# Mutational analysis of a minibinder against a Bacteroidia acetyltransferase

The target was an acetyltransferase from Bacteroidia.

Target sequence: MKHLVIIGGGGMGKDIYHSAKHSIGYGTEYDIKGFIDDNLNSLDGCEGYPPVLDTIKNYQPSEDDVFTCSIGNVKTKRTLCEMIKDRGGKFITLLHETAQLGENVKLGDGCIIDSHAHIGSDTIIGENCLVQTFAGIGHDCRVGDYCRIDVRAFLVGGVRIEENVTIHTNAILNHHVVVEKDAVVAALSFVVRKVKAGTTVFGNPAKLLKY

Starting minibinder sequence: SGDTEEDQEERKEIAAYLARHYMVWKMDGDPDAGELTEQIIKYAEDKGMTKEQIEKVIEKAEKLLKKMQ

Structure prediction before any mutation:
């Protein structure tokens, strides 16, 4: 049996703990060992959670450890995940029992596909992506590594988002939209055209957030 | 162009969006959304909203958040 270690013990860490208990394979393929967090007190005053085992800085993976990362910021997540991988840590995909996947969906390692998420047929999702509660991804989408698709966000069919992209809460990407690497789509936005690498867009219809 | 009726309508739309975005940020507690809120405030200022107008938008959003609890 594998022992799941959750990177990050903050508010999102608590949510991911709950999701992991309701993901396919809990209790049969993995149990939950605890959290690692550079703040050892991140769960102080919270009842019903497994321990903070160590700091992320010091934790050394055991042979049967598997990892998931609850850190929301995609760049920080990539840094921490790569650090754990360099120590021999292996990441698993958490697929919530209520998520709905179409035909021929492919998911990389380390993803979190949360409750009531929908992923349409023939969609390919890279490594270490977060697809949050009620997020929807249409058919034939392509999602790069380390993408974050927040609560109730929706990618219409044929959308492509490159690595390190953040799609915030309740944002909608219209059909065939391309969002290039490192871009950010702010909450409640409706994107109708290409989003250039490293830029942030907001609004309905979405426009470039210059500053 | 200067301060046309279209410019005033744009500021009204920005104000409405800022209020909603602020509320989502506060409900989610996401530091990344907090950074975005600051950037949206700067964008609103560049479009001619005063600091006082922005403060009133945020106060209204906070009042609405309190009623939701």
């Amino acid at each position: 049996m594998k022992h799941l270690v959750i990177i990050g013990g903050g508010g999102m860490g608590k949510d991911i703990y709950h999701s992991a208990k309701h993901s396919i394979g809990y209790g049969t393929e993995y149990d939950i060992k605890g959290f690692i967090d550079d703040n050892l007190n991140s769960l102080d005053g919270c009842e019903g959670y497994p321990p903070v085992l160590d700091t992320i800085k010091n934790y050394q993976p055991s042979e049967d450890d598997v990892f998931t990362c609850s850190i929301g910021n995609v760049k920080t997540k990539r840094t921490l995940c790569e650090m754990i991988k360099d120590r021999g840590g292996k990441f698993i995909t958490l697929l919530h029992e209520t998520a709905q996947l179409g035909e021929n969906v492919k998911l990389g390692d380390g993803c979190i596909i949360d409750s009531h998420a929908h992923i349409g047929s023939d969609t390919i999702i890279g490594e270490n992506c977060l697809v949050q509660t009620f997020a929807g991804i249409g058919h034939d989408c392509r999602v790069g590594d380390y993408c974050r698709i927040d609560v109730r966000a929706f990618l219409v069919g044929g959308v492509r988002i490159e690595e390190n992209v953040t799609i915030h809460t309740n944002a909608i990407l219209n059909h065939h939209v391309v969002v290039e690497k490192d871009a950010v789509v702010a909450a409640l936005s409706f994107v109708v055209r290409k989003v250039k690498a490293g830029t942030t867009v907001f609004g309905n219809p979405a426009k470039l957030l210059k500053y | 162009s200067g301060d046309t009726e279209e410019d005033q309508e744009e500021r009204k739309e920005i104000a409405a969006y800022l209020a909603r975005h602020y509320m989502v940020w506060k409900m989610d507690g996401d530091p990344d959304a907090g950074e975005l809120t600051e950037q949206i405030i700067k964008y609103a200022e560049d479009k001619g909203m005063t600091k006082e107008q922005i403060e009133k938008v945020i106060e209204k959003a906070e009042k609405l958040l309190k009623k939701m609890q």

However plausible, the structures and binding effects reported here were computed, not measured.

## 1. R20Q

For R20Q, the prediction was a regression from the starting design. Arg20, in binder helix 1, had only grazed target Leu188, and the variant could not be placed reliably. So marginal a contact did not explain the loss. Arg20 was retained.

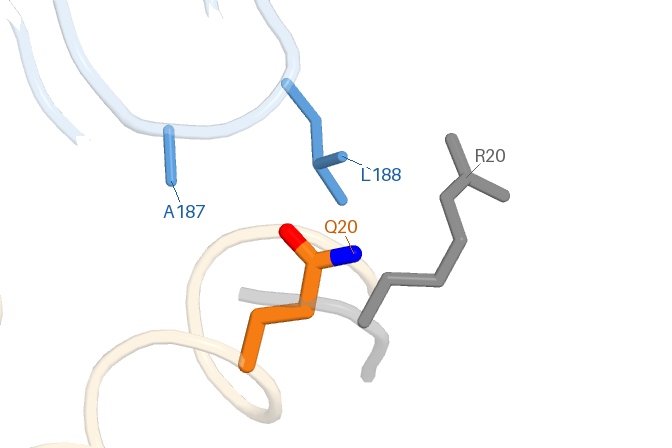
R20Q with target Ala187 and Leu188, showing the old side chain in gray, the new one in orange and target residues in blue. Only one of the repeated predictions is pictured each time, with dashes for its possible hydrogen bonds; only those that persist from model to model count as bonds in the text.

## 2. Q39F

Per the model, Q39F probably lowered affinity by a large margin. Gln39, in binder helix 2, had rested against target Leu209, whereas the variant gave no dependable bound arrangement. Despite that hydrophobic neighbor, a rigid ring may have fitted poorly where a flexible amide had sat. Gln39 was kept.

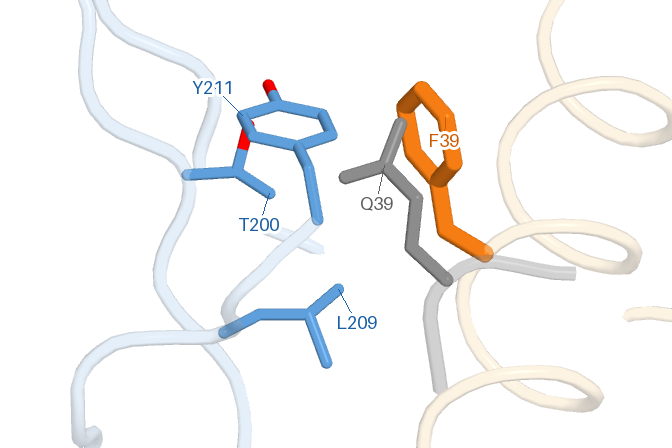
Q39F with target Thr200, Leu209 and Tyr211.

## 3. D28E

Applied to the starting design, D28E favored predicted binding. Asp28, in binder helix 1, had hydrogen-bonded to target Thr169. Glu28 kept that bond and also packed against the threonine, suggesting that the extra methylene added contact without sacrificing the carboxylate's interaction. This variant became the current lead.

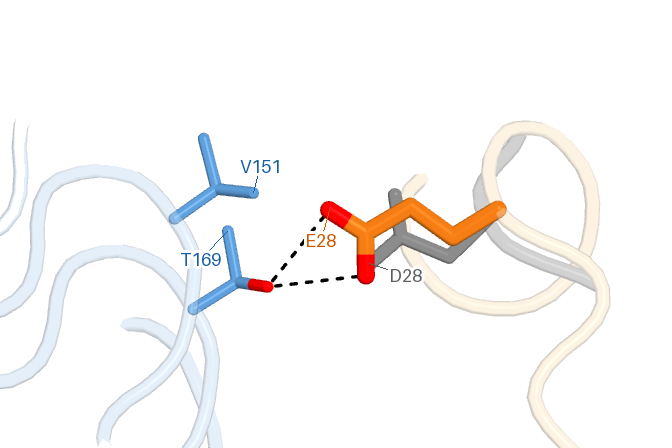
D28E with target Val151 and Thr169.

## 4. D30F

Taken alone, D30F was predicted to make binding far weaker than in the current lead. Asp30, in the loop between binder helices 1 and 2, had formed a salt bridge with target Arg148 while lying near the like-charged target Asp150. The variant's placement was uncertain, but losing the bridge plausibly outweighed any relief from repulsion. The mutation was dropped.

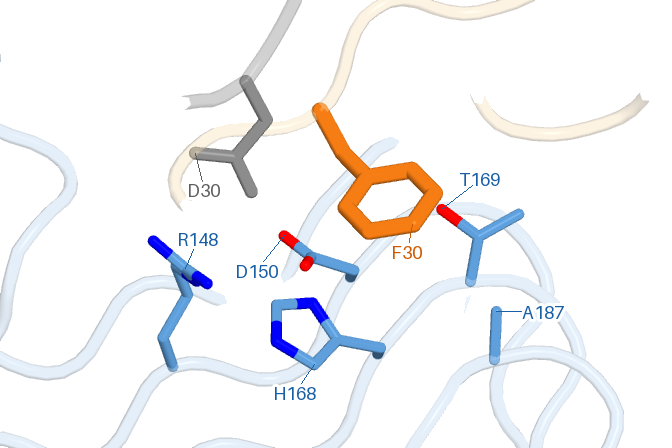
D30F with target Arg148, Asp150, His168, Thr169 and Ala187.

## 5. E28H

Here E28H lowered computed binding. The hydrogen bond and packing between binder Glu28 and target Thr169 gave way to glancing contacts with target Val151 and Thr169. The imidazole ring apparently could not reproduce the bond that both carboxylates had made, and Glu28 stayed.

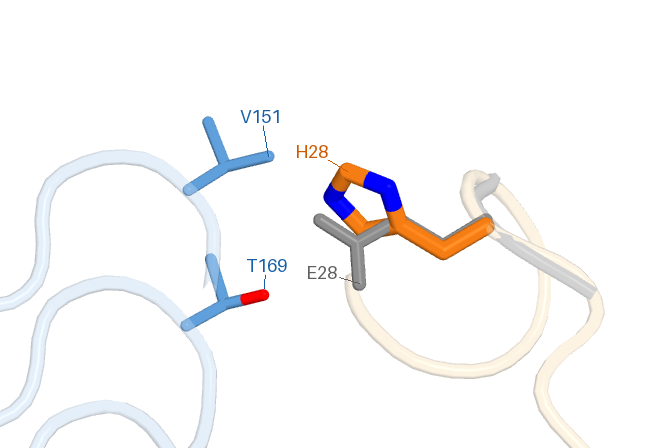
E28H with target Val151 and Thr169.

## 6. L36S

The L36S variant was predicted to bind far worse. Leu36, in binder helix 2, had covered target Val184 and Ala186, and no trustworthy pose emerged with serine. A small polar residue was probably a poor partner for this nonpolar patch. Leu36 was retained.

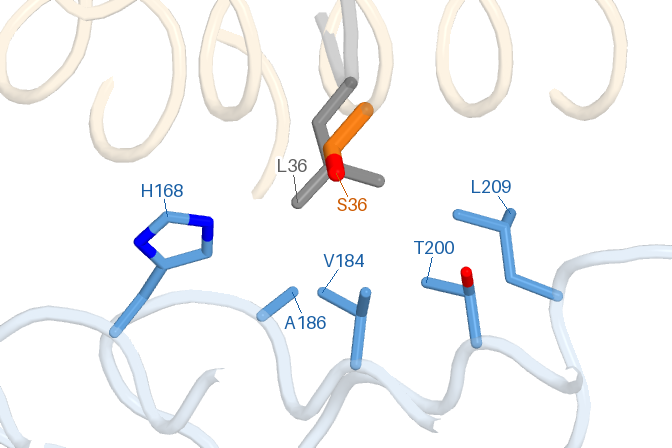
L36S with target His168, Val184, Ala186, Thr200 and Leu209.

## 7. D32E

For D32E, the prediction was an improvement on the current lead. Asp32, in binder helix 2, had formed a salt bridge with target Arg148, along with packing and a hydrogen bond to target Asn73. Glu32 preserved these and added a bond to the Asn73 backbone, presumably through its longer reach. The mutation was carried forward with D28E.

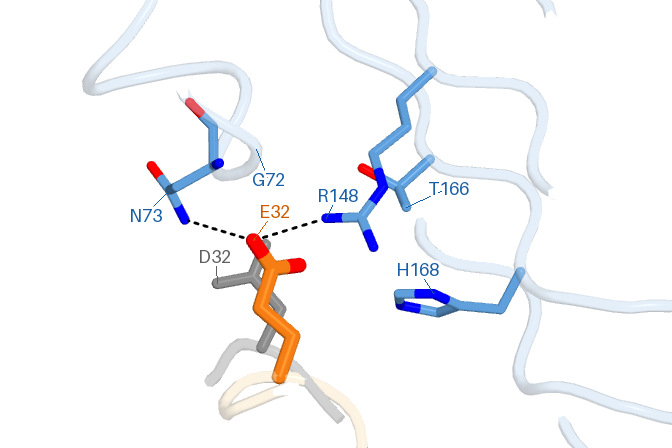
D32E with target Gly72, Asn73, Arg148, Thr166 and His168.

## 8. Q53E

Per the model, Q53E probably boosted affinity. Neither glutamine nor glutamate at this site in binder helix 3 touched the target consistently, so the contacts did not explain the gain. An effect on the binder's own stability or overall charge was possible. Glu53 joined the current lead.

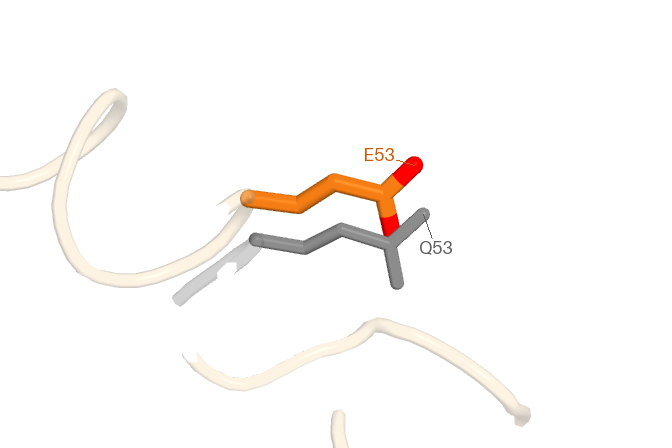
Q53E, with no target residue near enough to be drawn.

## 9. A33L

Applied to the current lead, A33L favored modelled binding. Ala33, in binder helix 2, had made no persistent contact, while Leu33 lay against target His168. The larger aliphatic side chain likely filled space that a methyl group could not reach. It was adopted alongside D28E, D32E and Q53E.

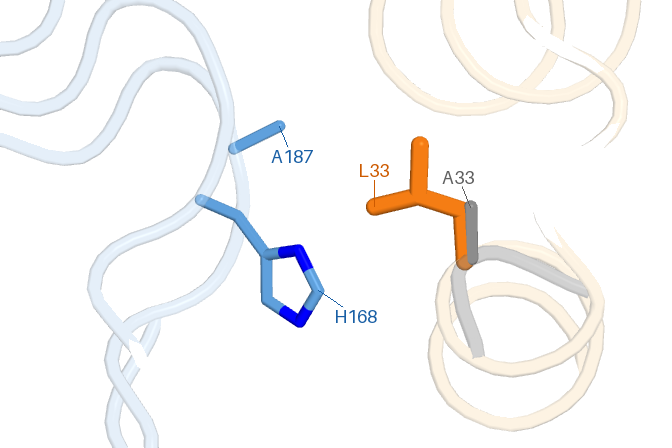
A33L with target His168 and Ala187.

## 10. Y17L

On its own, Y17L was expected to weaken binding greatly relative to the current lead. Tyr17, in binder helix 1, had packed against target Leu188, Phe202 and Gly203 and hydrogen-bonded to target Ser189 and the Ala187 backbone. Leu17 kept only the Phe202 and Gly203 contacts, suggesting that hydrophobicity could not replace a ring bearing a hydroxyl. Tyr17 was kept.

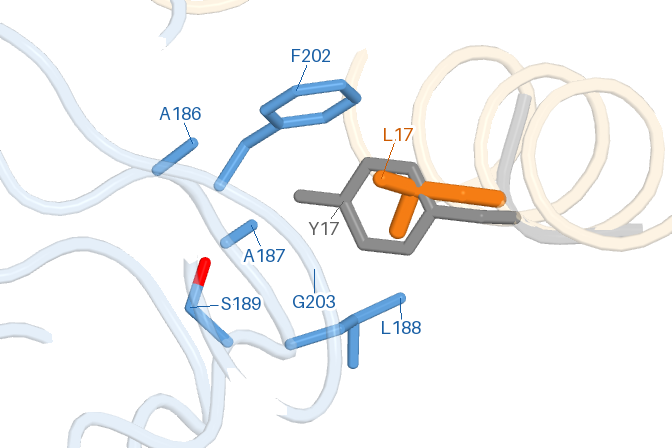
Y17L with target Ala187, Leu188, Ser189, Phe202 and Gly203.

## 11. L36F

Here L36F sharply lowered predicted binding. Binder Leu36 had fitted against target Val184 and Ala186, but the phenylalanine variant could not be positioned with confidence. Together with the serine round, this implied that the site selected for size and shape as well as nonpolar character. The current lead was unchanged.

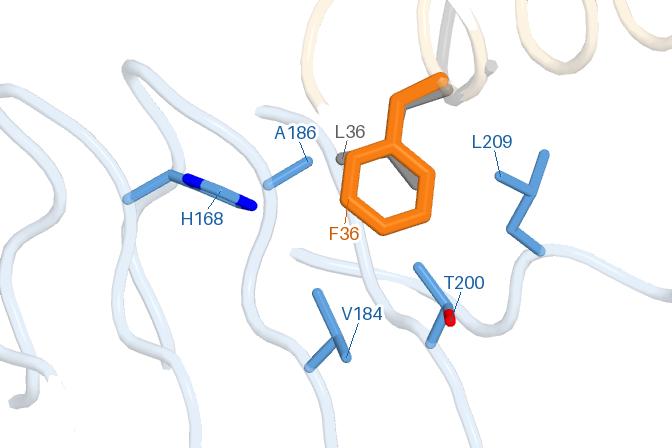
L36F with target His168, Val184, Ala186, Thr200 and Leu209.

## 12. D30L

The D30L variant bound far worse in the model. Leu30 lost the loop's salt bridge and merely brushed target Arg148 and Asp150. The hydrogen bonds from binder Glu28 to target Thr169 and from binder Glu32 to target Asn73 also disappeared, suggesting a disturbance on both sides of the loop. A new bond from binder Asp46 to target Tyr211 did not compensate, and Asp30 stayed.

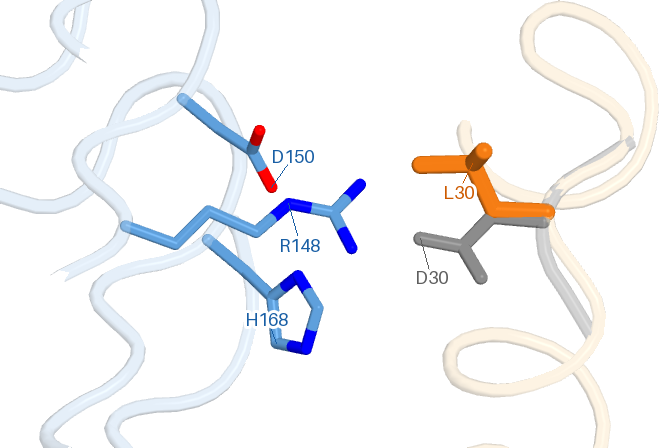
D30L with target Arg148, Asp150 and His168.

## 13. D30Q

For D30Q, the prediction was a large regression from the current lead. Binder Gln30 hydrogen-bonded to target Arg148 and Asp150 but, being neutral, could not preserve the salt bridge. Polarity without negative charge thus appeared insufficient in this loop. The mutation was not adopted.

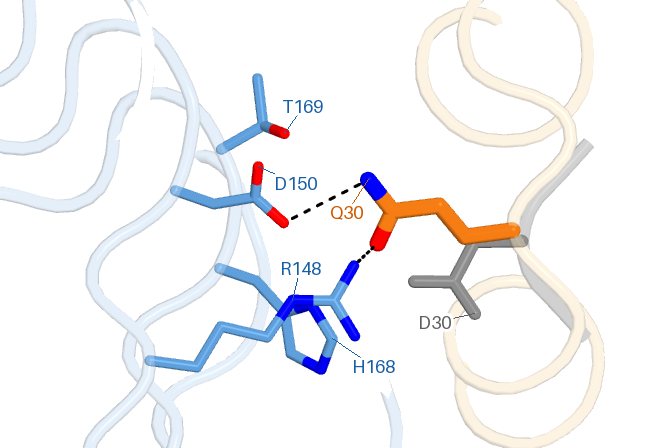
D30Q with target Arg148, Asp150, His168 and Thr169.

## 14. Y17Q

Per the model, Y17Q probably reduced affinity severely. Of the tyrosine's contacts, binder Gln17 retained only packing against target Phe202, although binder Lys42 newly met target Tyr211. The amide seemingly lacked the reach and broad surface needed to pack and hydrogen-bond at once. Tyr17 remained.

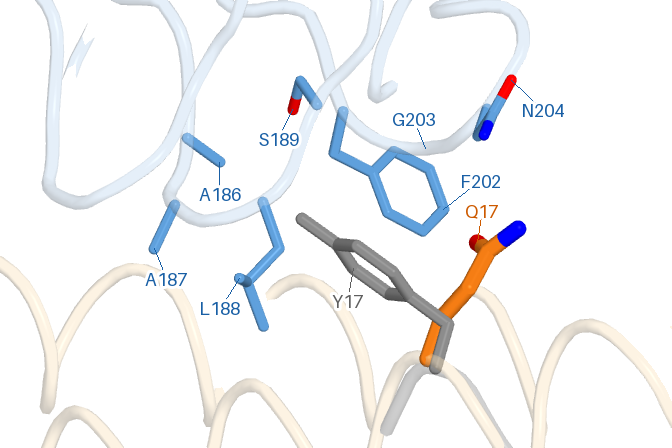
Y17Q with target Ala187, Leu188, Ser189, Phe202 and Gly203.

## 15. L36V

Applied to the current lead, L36V disfavored computed binding. Binder Val36 still met target Ala186 but no longer reached target Val184. Elsewhere, binder His21 gained a hydrogen bond to the target Ala187 backbone, and binder Lys42 contacted target Tyr211. Partial coverage of the patch may explain why valine cost less than serine or phenylalanine had. Leu36 was kept.

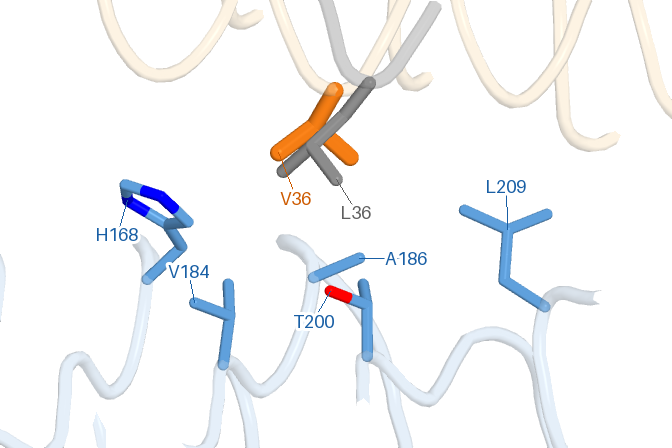
L36V with target His168, Val184, Ala186, Thr200 and Leu209.

## 16. D30P

Taken alone, D30P was predicted to leave binding much weaker than in the current lead. Binder Pro30 only skimmed target Arg148 and Asp150. As with leucine, the salt bridge vanished, and binder Glu28 and Glu32 lost their hydrogen bonds to target Thr169 and Asn73. Proline may have constrained the loop, but loss of charge was common to every replacement tried here. Asp30 was retained.

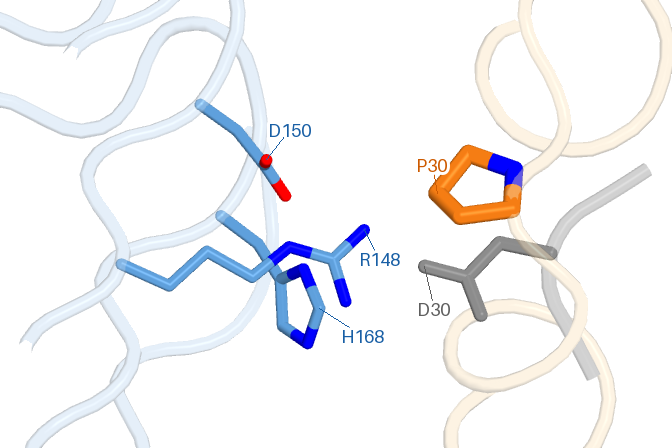
D30P with target Arg148, Asp150 and His168.

## 17. L33H

Here L33H lowered predicted binding. Binder His33 still lay against target His168, and binder Glu32 even gained packing and a hydrogen bond with that residue. The contacts therefore did not account for the decline, although partly burying a more polar side chain may have carried a cost. Leu33 stayed.

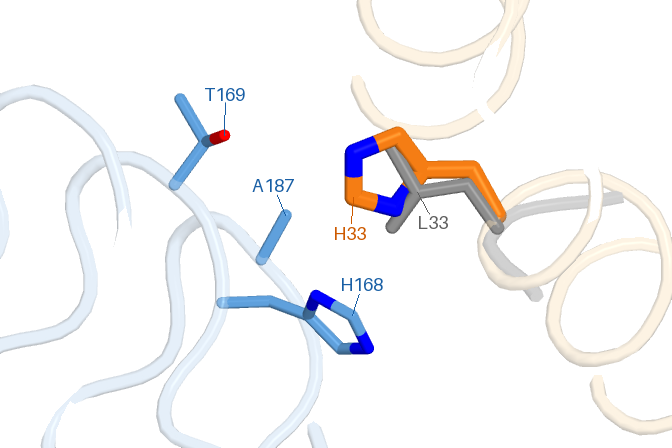
L33H with target His168, Thr169 and Ala187.

## 18. Y17R

The Y17R variant was computed to bind far worse. Binder Arg17 contacted target Phe202 and Asn204 but made neither of the tyrosine's hydrogen bonds. Binder His21 gained contact with target Phe202, while binder Tyr43 lost its packing against target Phe202 and Lys207. The long, charged side chain apparently rearranged this patch without replacing the phenol's interactions, and it was not adopted.

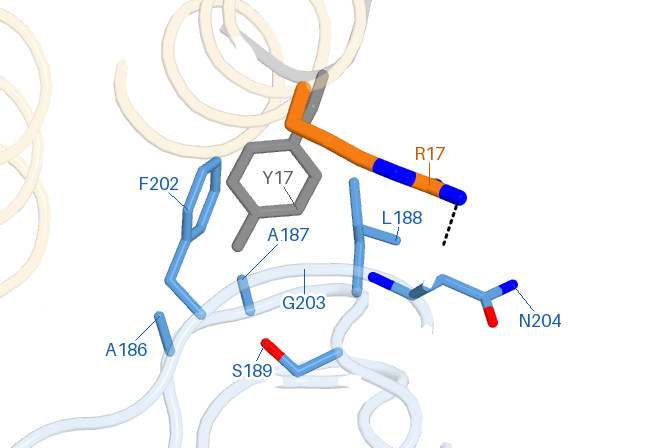
Y17R with target Ala187, Leu188, Ser189, Phe202, Gly203 and Asn204.

## Final design

The best design overall combined D28E, D32E, A33L and Q53E. It was predicted to bind far better than the starting design, and its interface was modelled with confidence.

Final sequence: SGDTEEDQEERKEIAAYLARHYMVWKMEGDPELGELTEQIIKYAEDKGMTKEEIEKVIEKAEKLLKKMQ

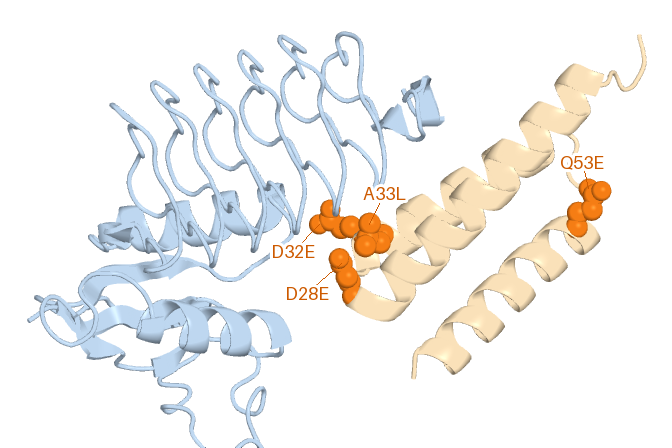
The final complex, with the target in pale blue, the binder in pale orange and side chains differing from the start as orange spheres.

## What the target wanted from a binder

The predictions favored three anchors on the binder. Tyr17 combined aromatic packing around target Leu188, Phe202 and Gly203 with hydrogen bonds to target Ala187 and Ser189. Asp30 supplied a negative charge opposite target Arg148, and Leu36 offered a medium-sized aliphatic surface to target Val184 and Ala186.

Around these, added reach was favored. Glutamate outperformed aspartate at binder positions 28 and 32, facing target Thr169 and Asn73 respectively, although the extra backbone bond of Glu32 was not seen in the final model. Leucine was preferred at position 33, against target His168, and Glu53 helped without steady contact. Binder Glu10, His21, Val24, Ile40 and Tyr43 also lined the interface but were never varied.

The predictions argued most strongly against neutralizing binder Asp30, replacing Tyr17, making position 36 small and polar or aromatic, and exchanging Gln39 for phenylalanine beside target Leu209. Less severely, they disfavored valine at binder position 36, histidine at 28 or 33, and glutamine at 20.